# Shaping a minibinder against an ester cyclase

Our target is an ester cyclase from Hyphomicrobiales.

Target sequence: MSITDNKALVARFYEAFNTDNADIFRTVLSPVWTDHPEAPGQIPGPEGLIGVVGTFRKAFEGLHITPEQVVAEADHVVVRIRLEGHHIKDFYGHAPSGKHAVFHGMDMHRIENGAIAETWHFEDFSSLVT

Starting binder sequence: MARRRRRFRFSEIIELFREILRQLDGVRTKKELEQVRMHFAMAFRGHPDEDESARELFEALREAFAEYLERRLRR

Computed backbone of the complex, before any changes:
């Protein structure tokens, strides 16, 4: 696949995140997709990501991810991300702040056979300590 | 560690990203986090020169991790 095709695939990943579309996640992720690191209790594959997104959406009303910068070469797509939402419920032991929260981070996706095969990521959740 | 006038290819920056994440996974204390910050400050002394994608990724990674680590250490 071309770099353009890989960027388009990754753009669909973020569209799925923002629309909570499980079927798109199952289409764009390899059935054996791996997440690095895994969230507590995350199972492998697209069902694992669907669960993680569900946990986010339960805790953050209006959850939205913005790909702020996209860089791609060969089989990798790296995205600088901004996550935001209104913190209304417990999130991994963090009591709800009742405030709009913003998290910055990066995702790195490896594409294989027309699907995202692996994702490495970090997010700065330090804003939850308020 | 990068040596004088080191160029980074895209694949090397990808491996730097993976290594940063591996080291952060083991961090328990602010002292350990500071050691990771210093380690990767030295690694970021290298510079891609002509590959636009490699330069863009290197700059984005350096900026994102510098801001992340600074916030964690200030806390």
């Amino acid at each position: 696949m071309s770099i353009t095709d890989n960027k388009a695939l990754v753009a669909r990943f973020y569209e799925a995140f923002n629309t909570d579309n499980a079927d798109i996640f199952r289409t764009v992720l390899s059935p054996v997709w791996t997440d690095h690191p895994e969230a507590p209790g995350q199972i492998p594959g697209p069902e694992g990501l669907i669960g993680v997104v569900g946990t986010f959406r339960k805790a953050f009303e209006g959850l939205h991810i913005t790909p702020e910068q996209v860089v791609a070469e060969a089989d990798h797509v790296v995205v600088r991300i901004r996550l935001e939402g209104h913190h209304i419920k417990d999130f991994y032991g963090h009591a709800p702040s009742g405030k709009h929260a913003v998290f910055h981070g990066m995702d790195m996706h490896r594409i294989e056979n027309g699907a995202i095969a692996e994702t490495w990521h970090f997010e700065d959740f330090s804003s939850l300590v308020t | 560690m990068a040596r004088r006038r080191r160029r980074f290819r895209f694949s090397e920056i990808i491996e730097l990203f993976r290594e940063i994440l591996r080291q952060l996974d083991g961090v328990r204390t602010k002292k350990e986090l500071e050691q990771v910050r210093m380690h990767f400050a030295m690694a970021f002394r290298g510079h891609p020169d002509e590959d636009e994608s490699a330069r863009e990724l290197f700059e984005a990674l350096r900026e994102a991790f510098a801001e992340y680590l600074e916030r964690r250490l200030r806390r």

Every structure and binding effect we discuss is a computational prediction, not a laboratory measurement.

## Along the binder's third helix

We begin with A60H and R71K. The binder's A60 just grazes target Q69 and M106, while its R71 forms a salt bridge with target D124. Probably, this pair leaves the binder holding the target less tightly. The variant cannot be placed reliably on the target, so we have no contacts to explain the loss, and we cannot separate the mutations. The starting design remains the current lead.

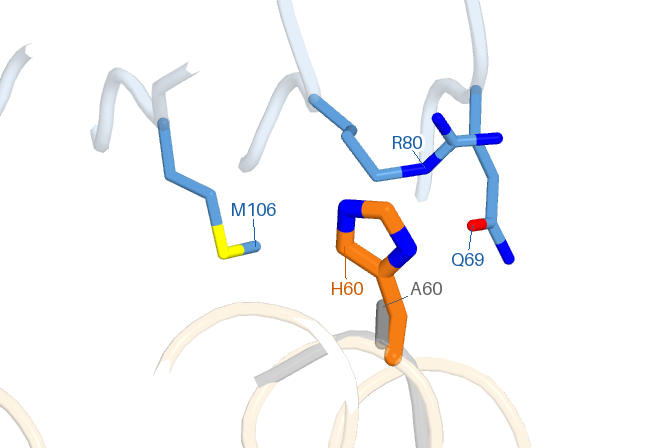
A60H, with the variant laid onto the earlier pose, shows the old side chain in gray, the new one in orange, and target Q69, R80 and M106 in blue. Each close-up shows one of several predicted models, with close polar atoms joined by dashes; only those that persist from model to model count as bonds in the text.

Next come S53G and F65G. Binder S53 hydrogen-bonds to the backbone of target A72 and touches E73, and binder F65 rests against target F122. The modeling suggests that these mutations loosen binding. Again, no trustworthy arrangement emerges. Glycine removes both side chains and tends to destabilize helices, so either effect could contribute.

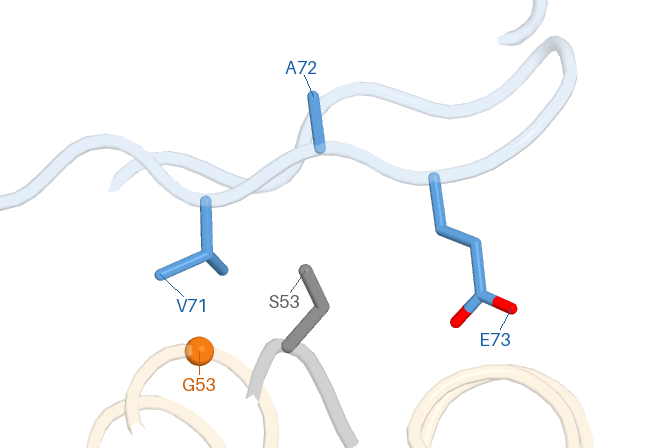
S53G appears beside target V71, A72 and E73.

Now take A64F, where the binder's small alanine touches only target M106. With this mutation, the complex is predicted to form far more readily. The new ring spreads across target H104, G105, M106 and F122, apparently covering surface that a methyl group cannot reach. Among other adjustments, I20 and L24 in the binder's first helix now meet target F122 too. We carry A64F forward in the current lead.

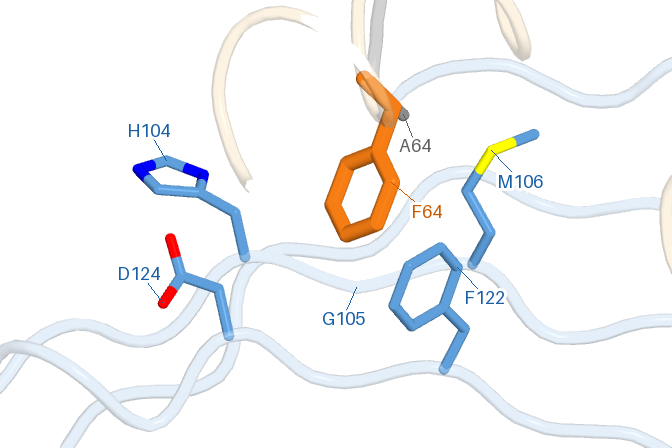
A64F is shown with target H104, G105, M106, F122 and D124.

## Around target F122 and V78

One position along, F65Y adds a hydroxyl to the binder ring that lies against target F122. As for this mutation, the binder is expected to end up binding far worse. The tyrosine makes no lasting contact with the target, and binder I20 also loses F122. Perhaps this spot cannot accommodate a longer ring with a polar tip.

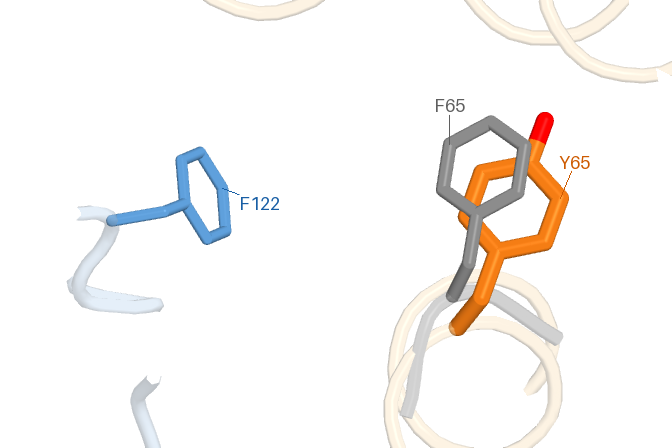
F65Y is shown with target F122.

Let us pair F65L with Y68M. Both original binder rings touch target F122, and Y68 also reaches target D124. For this variant, the prediction is a large loss of affinity. Binder M68 keeps the tyrosine's partners, but L65 has no stable contact, and a new salt bridge appears between binder E67 and target R80. The loss of aromatic packing may outweigh that bridge, though we cannot assign the cost to either mutation.

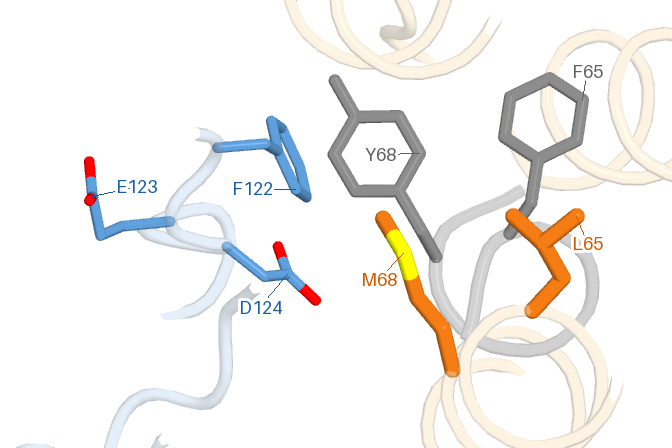
Y68M and F65L appear with target F122, E123 and D124.

Earlier in the third helix, L57M replaces a binder leucine that sits against target V78. The likely result is a binder that holds much less tightly. Methionine touches V78 and also target V71 and A72, yet binder F17 loses target W120 and binder I20 loses target F122. A longer reach need not mean a better fit, and leucine's compact, branched shape may seat the helix better.

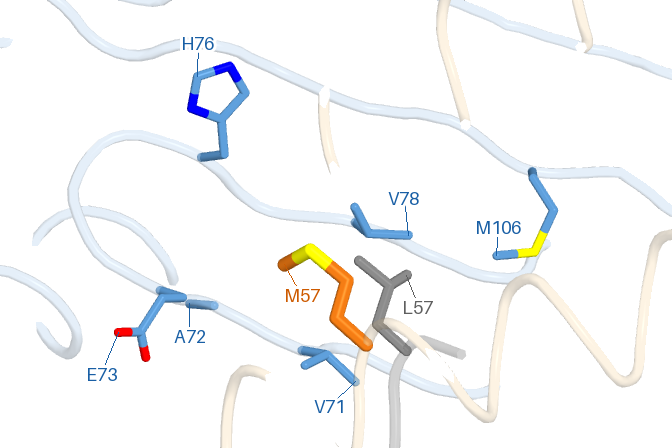
L57M is shown among target residues including V71, A72 and V78.

Over in the first helix, L24A shortens another binder residue that touches target F122. The modeled complex suggests that this greatly loosens binding compared with the current lead. Alanine still touches F122, but the binder shifts position, and its I20 and L21 lose target F122 and H121, respectively. Leucine's bulk presumably supplies packing that alanine cannot.

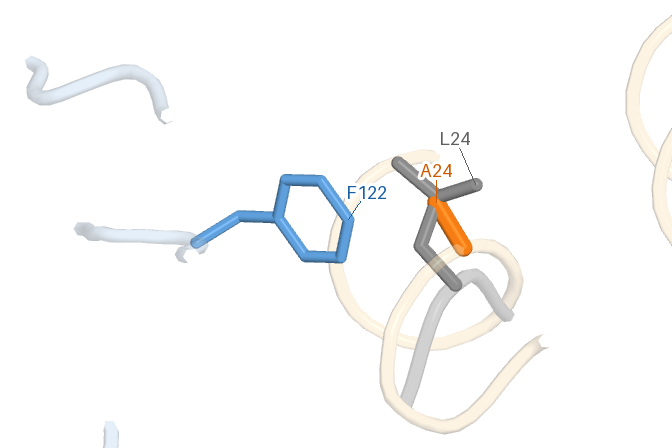
L24A appears beside target F122, with the old binder laid onto the new pose.

With F65I, we return to the binder's F65 and its contact with target F122. If the binder takes this mutation, we expect its complex to form far less readily. Isoleucine finds no steady partner on the target, and binder I20 again leaves F122. Hydrophobicity alone seems insufficient here, so the ring's flat shape and reach probably matter.

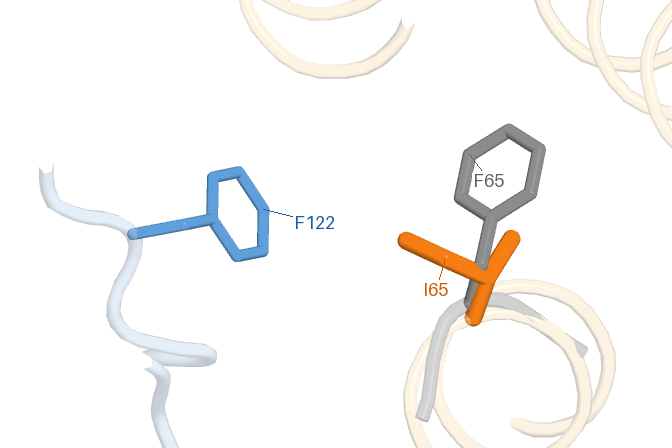
F65I is shown with target F122.

## Across the first and third helices

Now consider R18V with A60L. In the first helix, binder R18 hydrogen-bonds to target H76 and lies against M108 and W120. In the third, binder A60 only brushes target Q69 and M106. As for this pair, the binder ends up with better predicted binding.

Binder V18 retains only target W120, while L60 settles against target Q69, R80 and M106, and binder F64 gains R80 too. Leucine plausibly fills space that alanine leaves open, although this variant cannot divide the credit. Both mutations join A64F in the current lead.

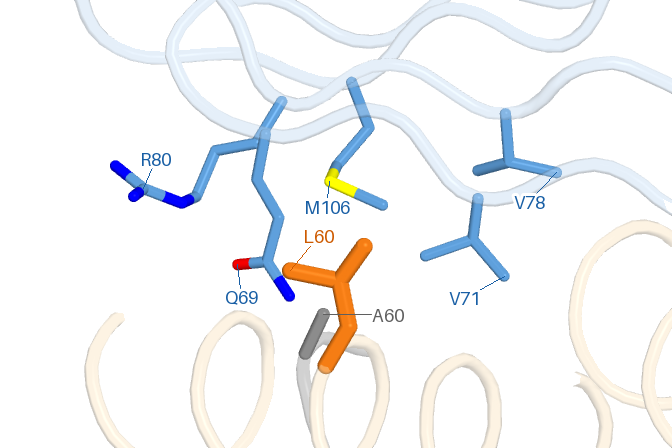
A60L is shown with target Q69, V71, V78, R80 and M106.

From there we try I14A and R75Q. Binder I14 contacts target H76 and M108, whereas R75, at the binder's tail, has no regular partner. This variant comes out about level in predicted affinity. Binder A14 keeps M108, and Q75 skims target S126. Binder F10 picks up target H76 and F17 regains target W120, which may offset the smaller side chain. We keep neither mutation.

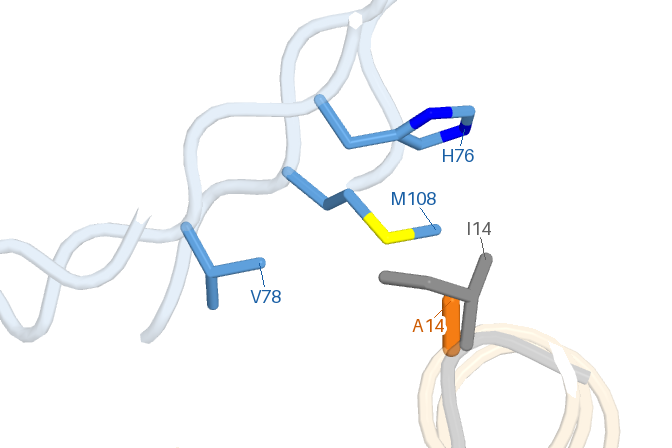
I14A appears with target H76, V78 and M108.

Next, L24A accompanies R75Q, changing the binder leucine against target F122 and the unengaged arginine at the tail. Probably, these mutations leave the binder gripping far less tightly. Alanine still touches F122, and glutamine even hydrogen-bonds to target S126, so the contacts alone do not explain the drop. Since L24A is also costly by itself in the earlier lead, lost leucine bulk is the likelier cause.

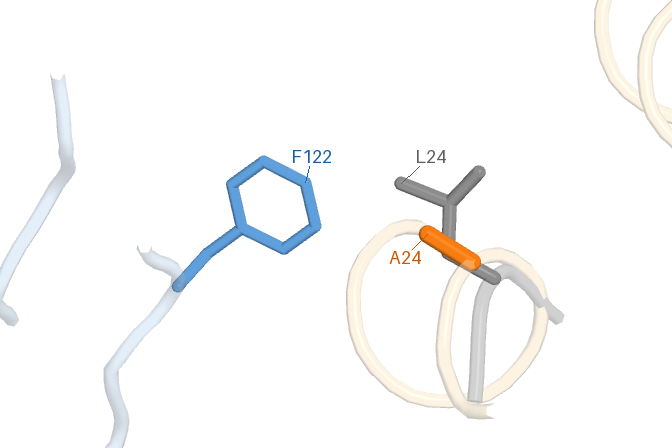
L24A is shown beside target F122.

## Where the third helix crosses the target's strands

L57Y puts an aromatic ring where the binder's leucine meets target V78. The modeled complex points to looser binding than the current lead's. Tyrosine keeps V78 and adds target M108, but binder F10 loses target A72 and binder F64 loses target R80. As with methionine, a longer side chain here seems to disturb the fit elsewhere.

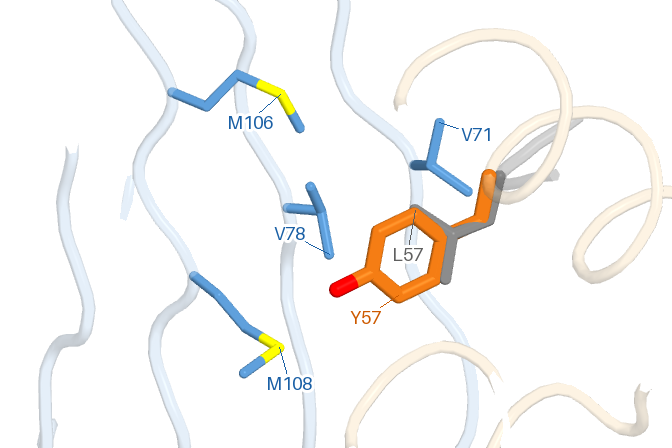
L57Y appears with target V71, V78, M106 and M108.

F64M changes the binder ring that spans target R80, H104, G105, M106 and F122. With methionine there, the complex is predicted to form much less readily. The new side chain retains every partner except F122. We can infer that the contact between the rings, or phenylalanine's broad and rigid surface, supplies something that neither methionine nor alanine offers.

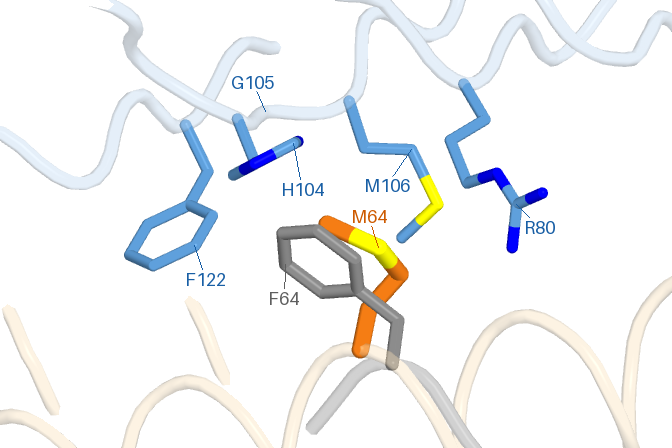
F64M is shown with target R80, H104, G105, M106 and F122.

Now we take R71K alone, at the binder's salt bridge to target D124. As for this mutation, the binder is computed to bind about as well as before. Lysine preserves the bridge, so either positive side chain appears to serve, and the current lead keeps arginine. This also casts suspicion on A60H in our opening variant, although the surrounding sequence differs.

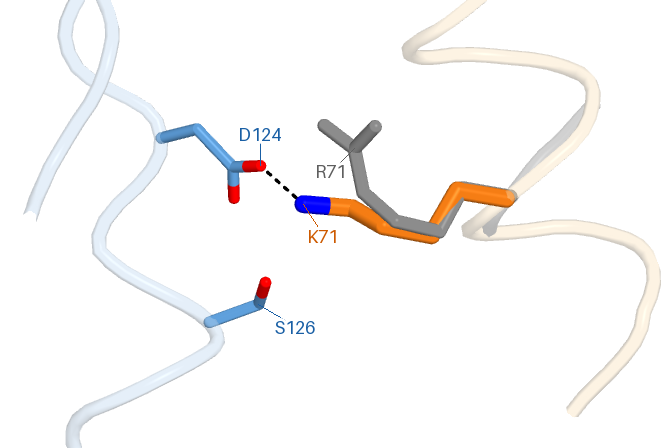
R71K appears with target D124 and S126.

L60E introduces a charge where the binder's leucine lies against target Q69, R80 and M106. The variant brings a large predicted loss of affinity. Glutamate keeps Q69 and forms a salt bridge with R80, but it gives up M106, and binder F64 loses R80. The bridge probably cannot repay the lost nonpolar packing and the cost of partly burying a charge.

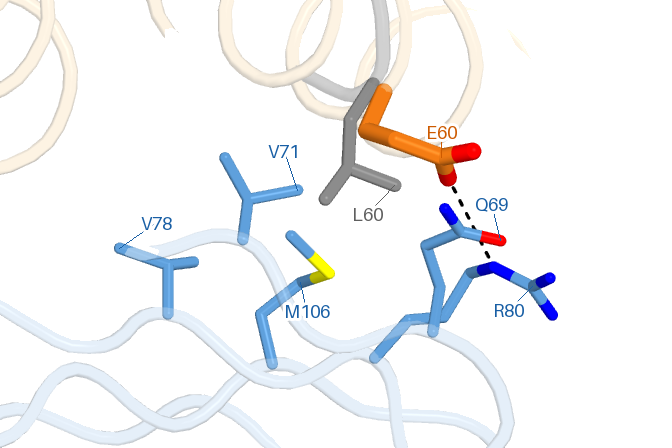
L60E is shown with target Q69, V71, V78, R80 and M106.

F65M swaps the binder ring against target F122 for a flexible, nonpolar chain. In all likelihood, this leaves the binder holding far less tightly. Methionine makes no persistent target contact, and binder F64 loses target R80, although binder L61 gains target M106. Like tyrosine, leucine and isoleucine, it seems unable to reproduce phenylalanine's fit.

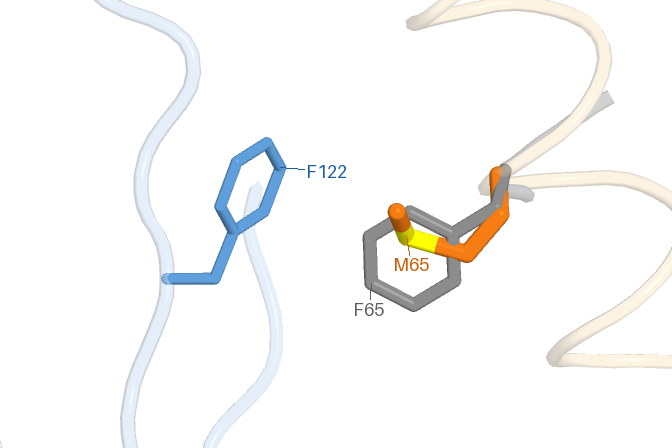
F65M is shown with target F122.

## The interface as a whole

Our best design carries R18V, A60L and A64F. It is predicted to bind far better than the starting design, and its interface is modeled with confidence.

Final binder sequence: MARRRRRFRFSEIIELFVEILRQLDGVRTKKELEQVRMHFAMAFRGHPDEDESARELFELLREFFAEYLERRLRR

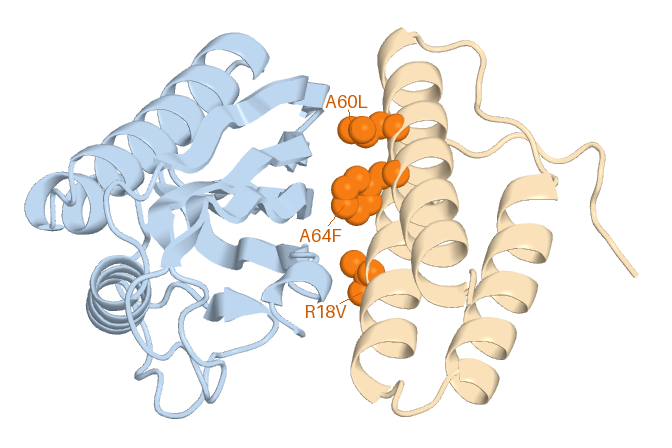
The whole final complex shows the target in pale blue and the binder in pale orange, with side chains that differ from the start as orange spheres.

So what does this target want? The predictions favor closely fitted nonpolar packing around its M106 and F122. On the binder, that means phenylalanine at 64, the source of the large gain, and phenylalanine at 65, where no replacement we see holds up. They also favor leucine at 24 against target F122, at 57 against target V78, and at 60 against target Q69, R80 and M106.

Binder F10, F17, L21 and Y68 extend this surface, though none is tested alone, and the same caution applies to V18. Binder position 71 accepts arginine or lysine opposite target D124, and positions 14 and 75 look tolerant, at least when changed together.

The predictions argue against shrinking binder L24, lengthening L57, placing glutamate or probably histidine at 60, replacing the phenylalanine at 64 or 65, and putting glycines at 53 and 65 together. Here, a new salt bridge or hydrogen bond does not appear to make up for lost nonpolar fit.